Student: The target is a DUF3892 domain-containing protein from Leuconostoc.

Target sequence: MTKYYIYKVHYTDNHDQFDEVEVFRTIDGQKFSIKTTTKIKRDAMIEKMMAGVIFETIHQKFGSTKWYRGKEIIIDDDSYIKTESSVKKSDNLGRLPEY

Starting nanobody: QVQLQESGGGLVQAGGSLRLSCAASERISDVYFMGWFRQGPGKEREFAAAISRKTGITYYADSVKGRFTISRDNDKNTVYLQMNSLKPDDTAVYYCAAFNLIARSEYPGGFFQAYWGQGTQVTVSS

Tutor: All structures and shifts in binding here are computed predictions, with no measurement to confirm them.

Student: What do the nanobody replacements T58Y and R104V do, numbering straight along the chain?

Tutor: Together they are predicted to be damaging. T58 in CDR2 only grazes the target's E47, while R104 in CDR3 has a backbone hydrogen bond to its E72. The variant has no reliable pose, so neither replacement can be singled out. The starting design remains the running best.

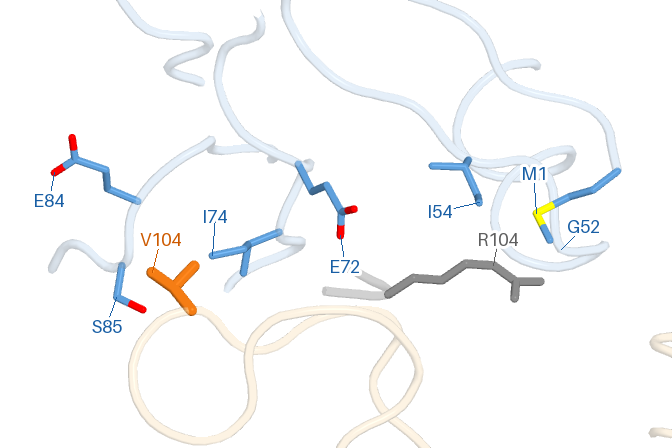
R104V is overlaid on the earlier pose near target I54, E72 and I74, with the old side chain gray, the new one orange and target residues blue. These views use one predicted model apiece and draw its polar contacts as dashes; the text goes by what most predictions agree on, which may be fewer bonds.

Student: What about F33R with I57L?

Tutor: That is predicted to be severely damaging, and the pose becomes uncertain. F33 in CDR1 rests on the target's M50 and I75, whereas I57 in CDR2 just brushes its D43. A charged arginine probably suits that greasy patch poorly, though I57L may contribute.

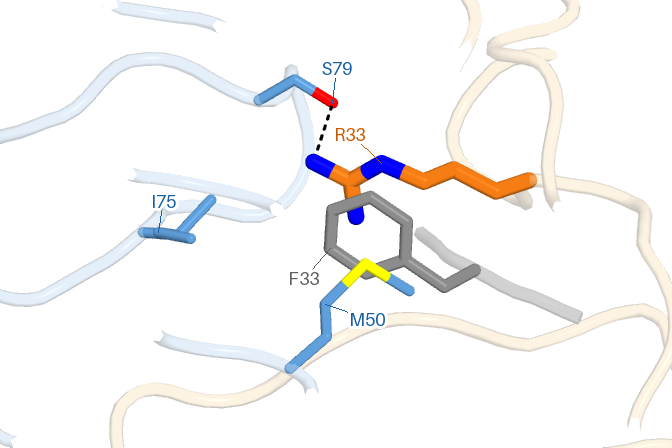
F33R is shown with target M50, I75 and S79.

Student: And Y32R with R104V?

Tutor: Heavy damage is predicted. Y32 in CDR1 lies against the target's D76 and D77. Arginine might seem a natural partner for these acids, but no dependable pose supports that, and R104V clouds the comparison.

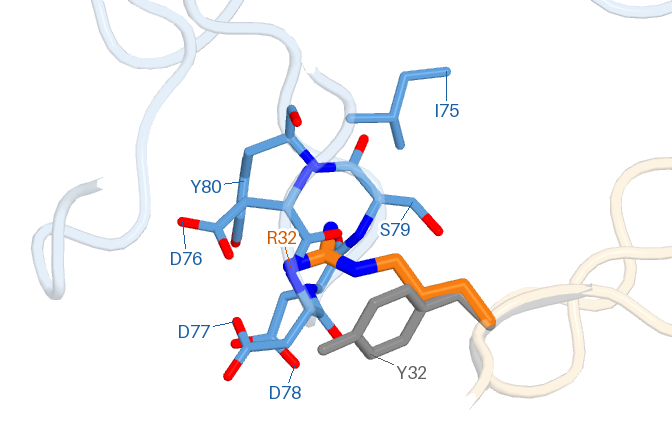
Y32R is overlaid on the earlier pose near target D76, D77 and D78.

Student: How does F33A fare alone?

Tutor: It is predicted to be very damaging, leaving no trustworthy pose. Alanine removes the ring that covers the target's M50 and I75. Like the arginine variant, this suggests the position needs hydrophobic bulk.

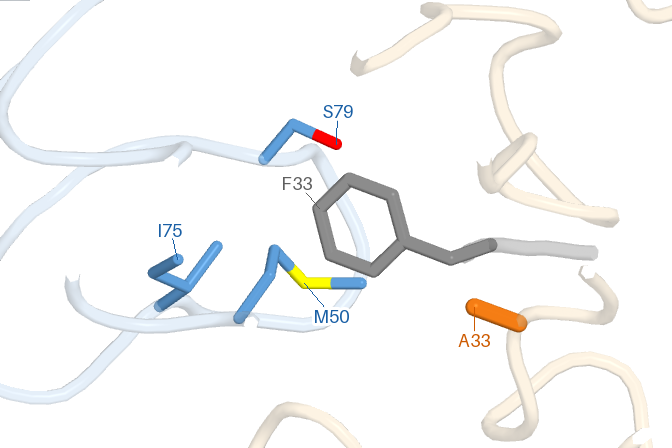
F33A is shown with target M50, I75 and S79.

Student: What happens with F112R?

Tutor: This replacement is predicted to be advantageous and joins the running best. Neither side chain at this CDR3 position touches the target steadily, and the binder's L101 even loses its backbone hydrogen bond to target I75. The contacts don't explain the gain.

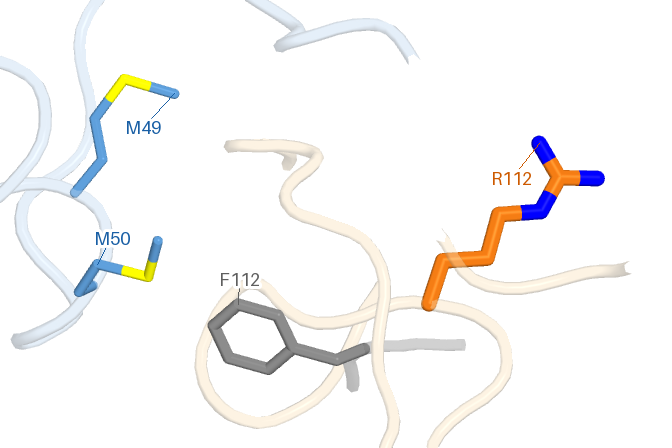
F112R is shown with target M49 and M50.

Student: And A50L with L101P?

Tutor: The pair is predicted to be badly damaging, with no credible pose. A50 in CDR2 sits on the target's M50, and L101 in CDR3 nestles against its M49, M50 and I75. Leucine may crowd the first site, while proline restricts the backbone and cannot donate a hydrogen bond. Either could be responsible.

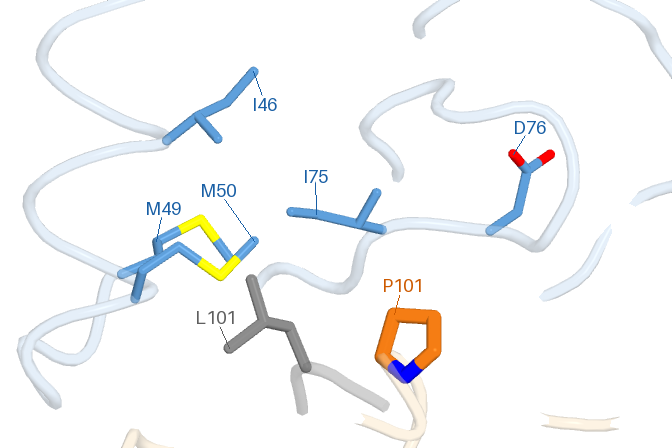
L101P is shown with target M49, M50 and I75.

Student: What does a round with D30S and L101I bring?

Tutor: It is predicted to be advantageous, and both replacements enter the running best. Position 30 in CDR1 has no steady contact either way. I101 keeps leucine's hydrophobic partners and regains the backbone bond to target I75, perhaps because a beta-branched residue favors an extended backbone. Elsewhere, the binder's F47 and D62 engage target E47 as Y59 and K65 let go, and the binder's R104 reaches target M1 while A103 loses its backbone bond to target I73. The credit cannot be divided.

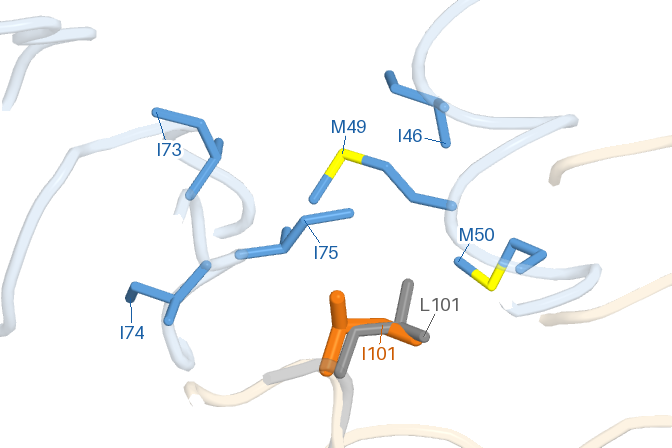
L101I is shown with target M49, M50 and I75.

Student: How about S29P with V31A?

Tutor: These are predicted to be damaging. Neither CDR1 position holds the target before or after, although the binder's R104 slips off target M1. An altered loop shape is possible, but the contacts say little.

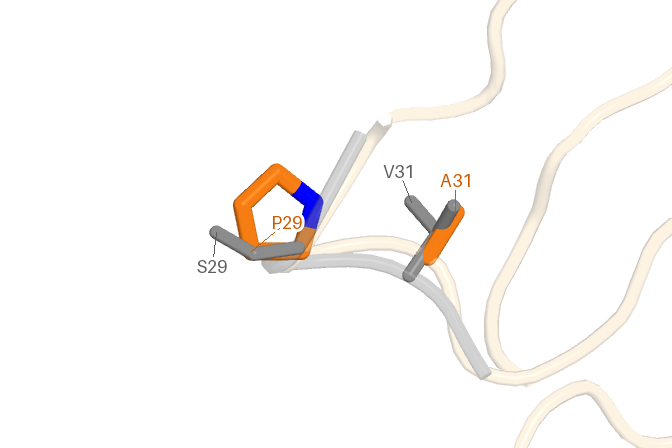
S29P and V31A are shown with the old binder overlaid on the new pose and no target residue close enough to draw.

Student: What does T58H do?

Tutor: The prediction is that it is strongly damaging. Threonine has no steady contact here, and histidine only skims target E47. The binder's K65 regains its salt bridge to that residue, but I101 loses its backbone bond to target I75, and R104 leaves target M1 and I54. The harm appears indirect.

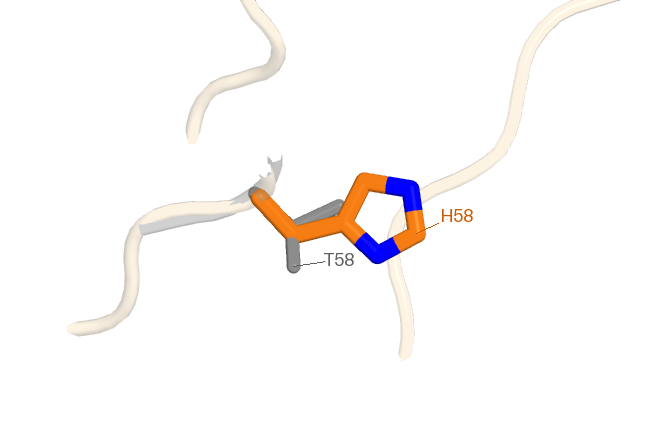
T58H is shown with the old binder overlaid on the new pose and no target residue close enough to draw.

Student: And T58H with G109P?

Tutor: This too is predicted to be highly damaging. Position 109 in CDR3 stays off the target, and the pose shifts. Target E47 trades the binder's F47 and D62 for Y59 and K65, while the binder's T55 loses a hydrogen bond to target S79. T58H alone could account for the decline.

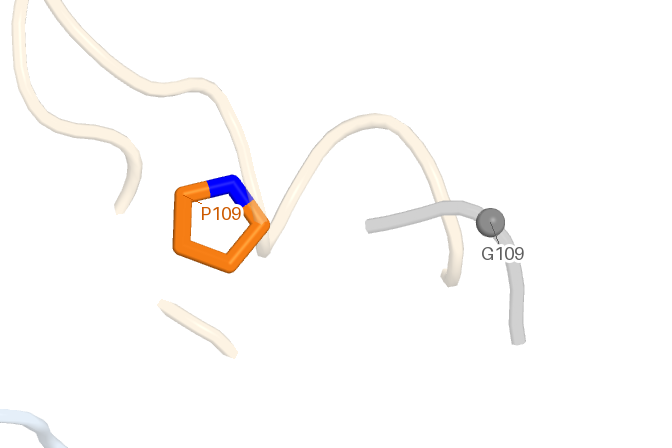
G109P is shown with the old binder overlaid on the new pose and no target residue close enough to draw.

Student: What about S52N with T58H?

Tutor: They are predicted to be severely damaging, and no clear pose emerges. S52 in CDR2 lightly touches the target's D77 and S79. With T58H present, this round cannot tell us what asparagine does there.

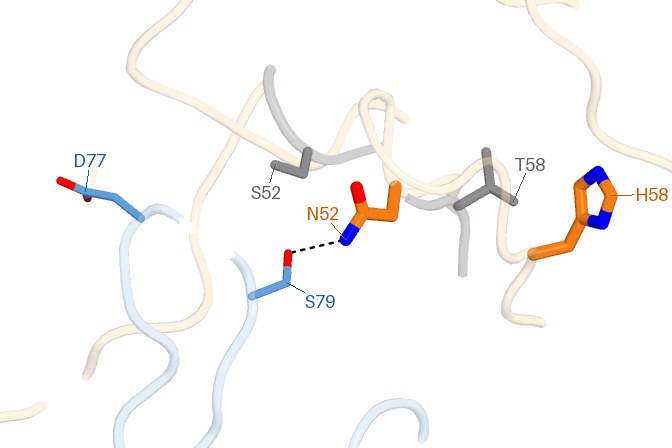
S52N and T58H are shown with target D77 and S79.

Student: How do Y59G and Y107G fare?

Tutor: The combination is predicted to be advantageous and becomes the running best. Y59 in CDR2 leans on the target's I46 and M50, whereas glycine merely brushes its E47 and M50. Position 107 in CDR3 has no steady contact either way. Target E47 now gains a backbone hydrogen bond with the binder's Y60 and a salt bridge with K65, while parting from F47 and the like-charged D62. That better charge pairing may outweigh the lost ring, though neither replacement is isolated.

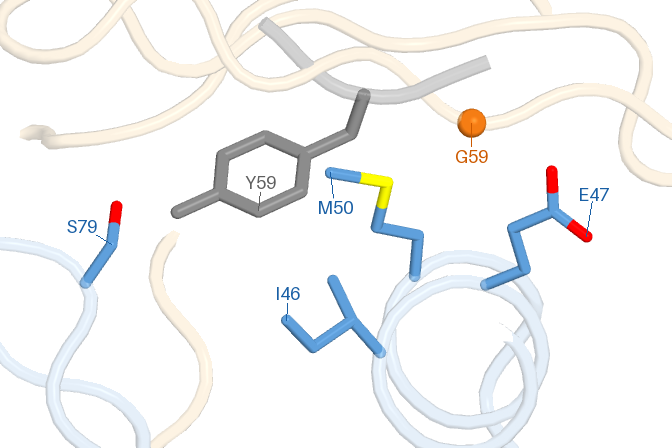
Y59G is shown with target I46, E47 and M50.

Student: And S52N with N100T?

Tutor: The predicted effect is very damaging, with the pose left unresolved. N100 in CDR3 has no steady target contact to lose. Suspicion falls on S52N, beside target D77 and S79, but N100T could alter its own loop.

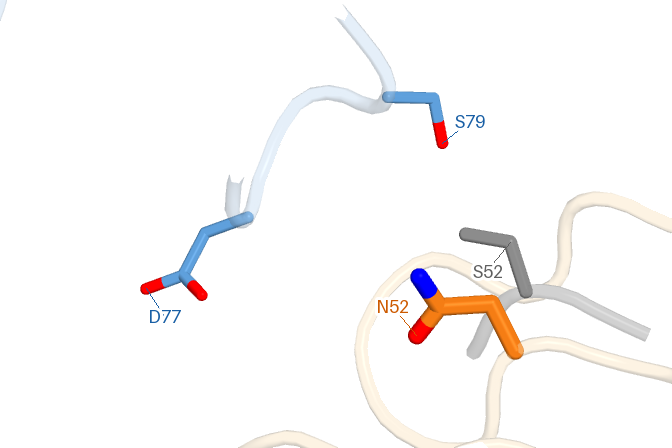
S52N is shown with target D77 and S79.

Student: What does S52N do by itself?

Tutor: Alone it is predicted to be heavily damaging, again without a reliable pose. Serine's light touch on the target's D77 and S79 may reflect a spot where a larger side chain disturbs the fit.

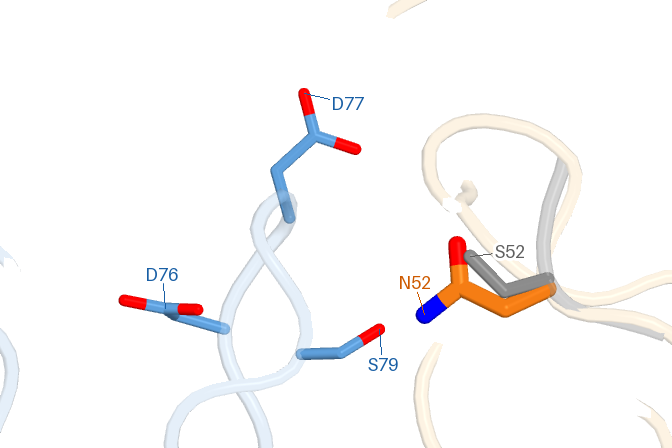
S52N is overlaid on the earlier pose near target D76, D77 and S79.

Student: And S52N with F111G?

Tutor: That is also predicted to be greatly damaging. Here N52 hydrogen bonds to target S79 and the backbone of target D77, while position 111 in CDR3 stays out of contact. However, the binder's Y32, T55 and Y60 lose contacts with target D76, S79 and E47, respectively. New hydrogen bonds may come at the expense of the surrounding fit.

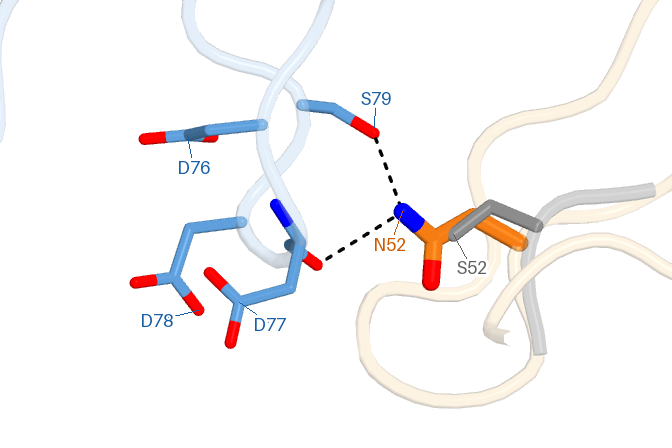
S52N is shown with target D76, D77, D78 and S79.

Student: What about I28L?

Tutor: It is predicted to be tolerated, essentially neutral, and is not carried forward. The two similar side chains make no steady target contact from this CDR1 position.

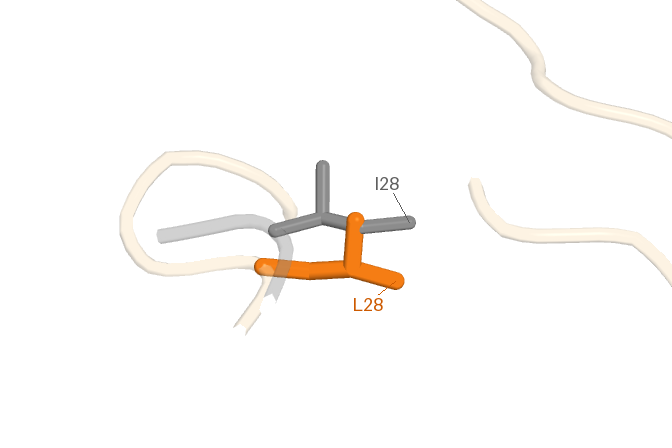
I28L is shown with no target residue close enough to draw.

Student: How do G59K and I101V turn out?

Tutor: They are predicted to be seriously damaging, with no convincing pose. Lysine adds bulk where glycine skims target E47 and M50, despite the prospect of a charge pair. Valine shortens the side chain that meets target M49, M50 and I75. Either might spoil the fit.

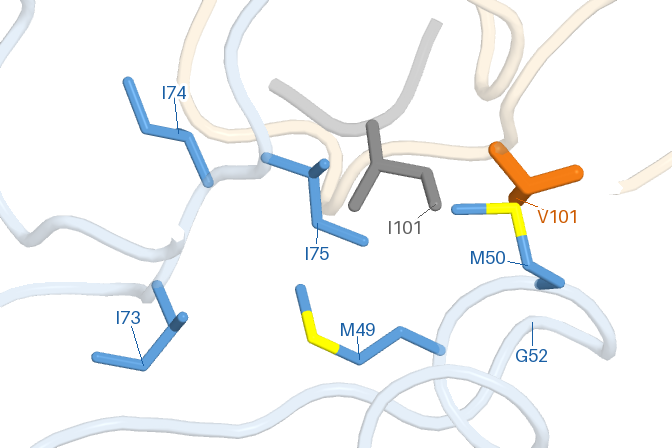
I101V is shown with target M49, M50 and I75.

Student: And F99L with G110L?

Tutor: Major damage is predicted from these CDR3 replacements. Position 99 grazes target M50 either way, and L110 newly presses against target E72. But the binder's I101 loses target M50 and its backbone bond to target I75, and R104 leaves target I54. The loop may be displaced from more useful contacts.

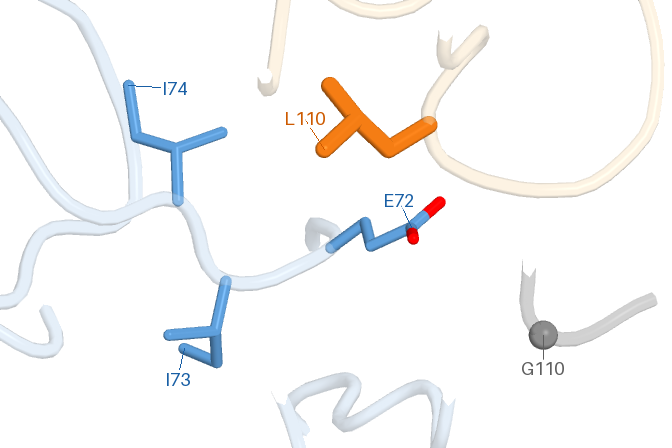
G110L is shown near target E72, I73 and I74, with the old binder overlaid on the new pose.

Student: What about Y32L with A103V?

Tutor: These are predicted to be strongly damaging. L32 keeps target D77 but exchanges target D76 for I75. In CDR3, A103 brushes target E72 and I74, and valine only E72. Tyrosine's broad, polar-tipped ring may suit the acidic patch better, but A103V could share the blame.

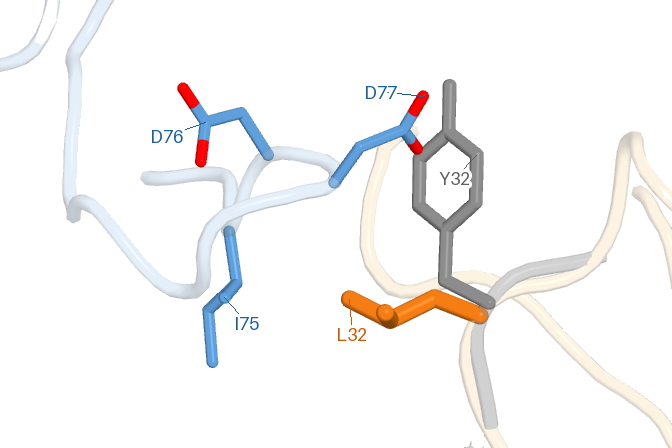
Y32L is shown with target I75, D76 and D77.

Student: Which design comes out best overall?

Tutor: The one carrying D30S, Y59G, L101I, Y107G and F112R. It is predicted to bind far better than the start, with moderate confidence in its interface.

Its sequence: QVQLQESGGGLVQAGGSLRLSCAASERISSVYFMGWFRQGPGKEREFAAAISRKTGITGYADSVKGRFTISRDNDKNTVYLQMNSLKPDDTAVYYCAAFNIIARSEGPGGFRQAYWGQGTQVTVSS

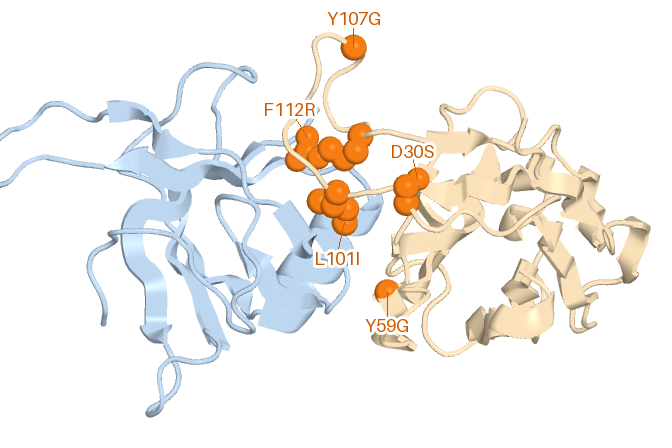
The final complex is shown with the target pale blue, the binder pale orange and side chains that differ from the start as orange spheres.

Student: What does this target want from a binder?

Tutor: The predictions favor hydrophobic cover around the target's helical M50 and strand residue I75. The binder supplies it through aromatic F33 and F47, small A50, and I101, which also bonds to the target's backbone.

Around that core, they favor complementary charges: binder K54 with target D78, K65 with target E47, and R104 with target E72. The binder's Y32 lies on target D76 and D77, T55 hydrogen bonds to target S79, and Y60's backbone bonds to target E47.

They also favor keeping the binder's S52 and T58 small, and accept glycine at 59 alongside glycine at 107. They argue against removing the ring at binder position 33, placing asparagine at 52 or histidine at 58, and adding contacts that unsettle the existing ones.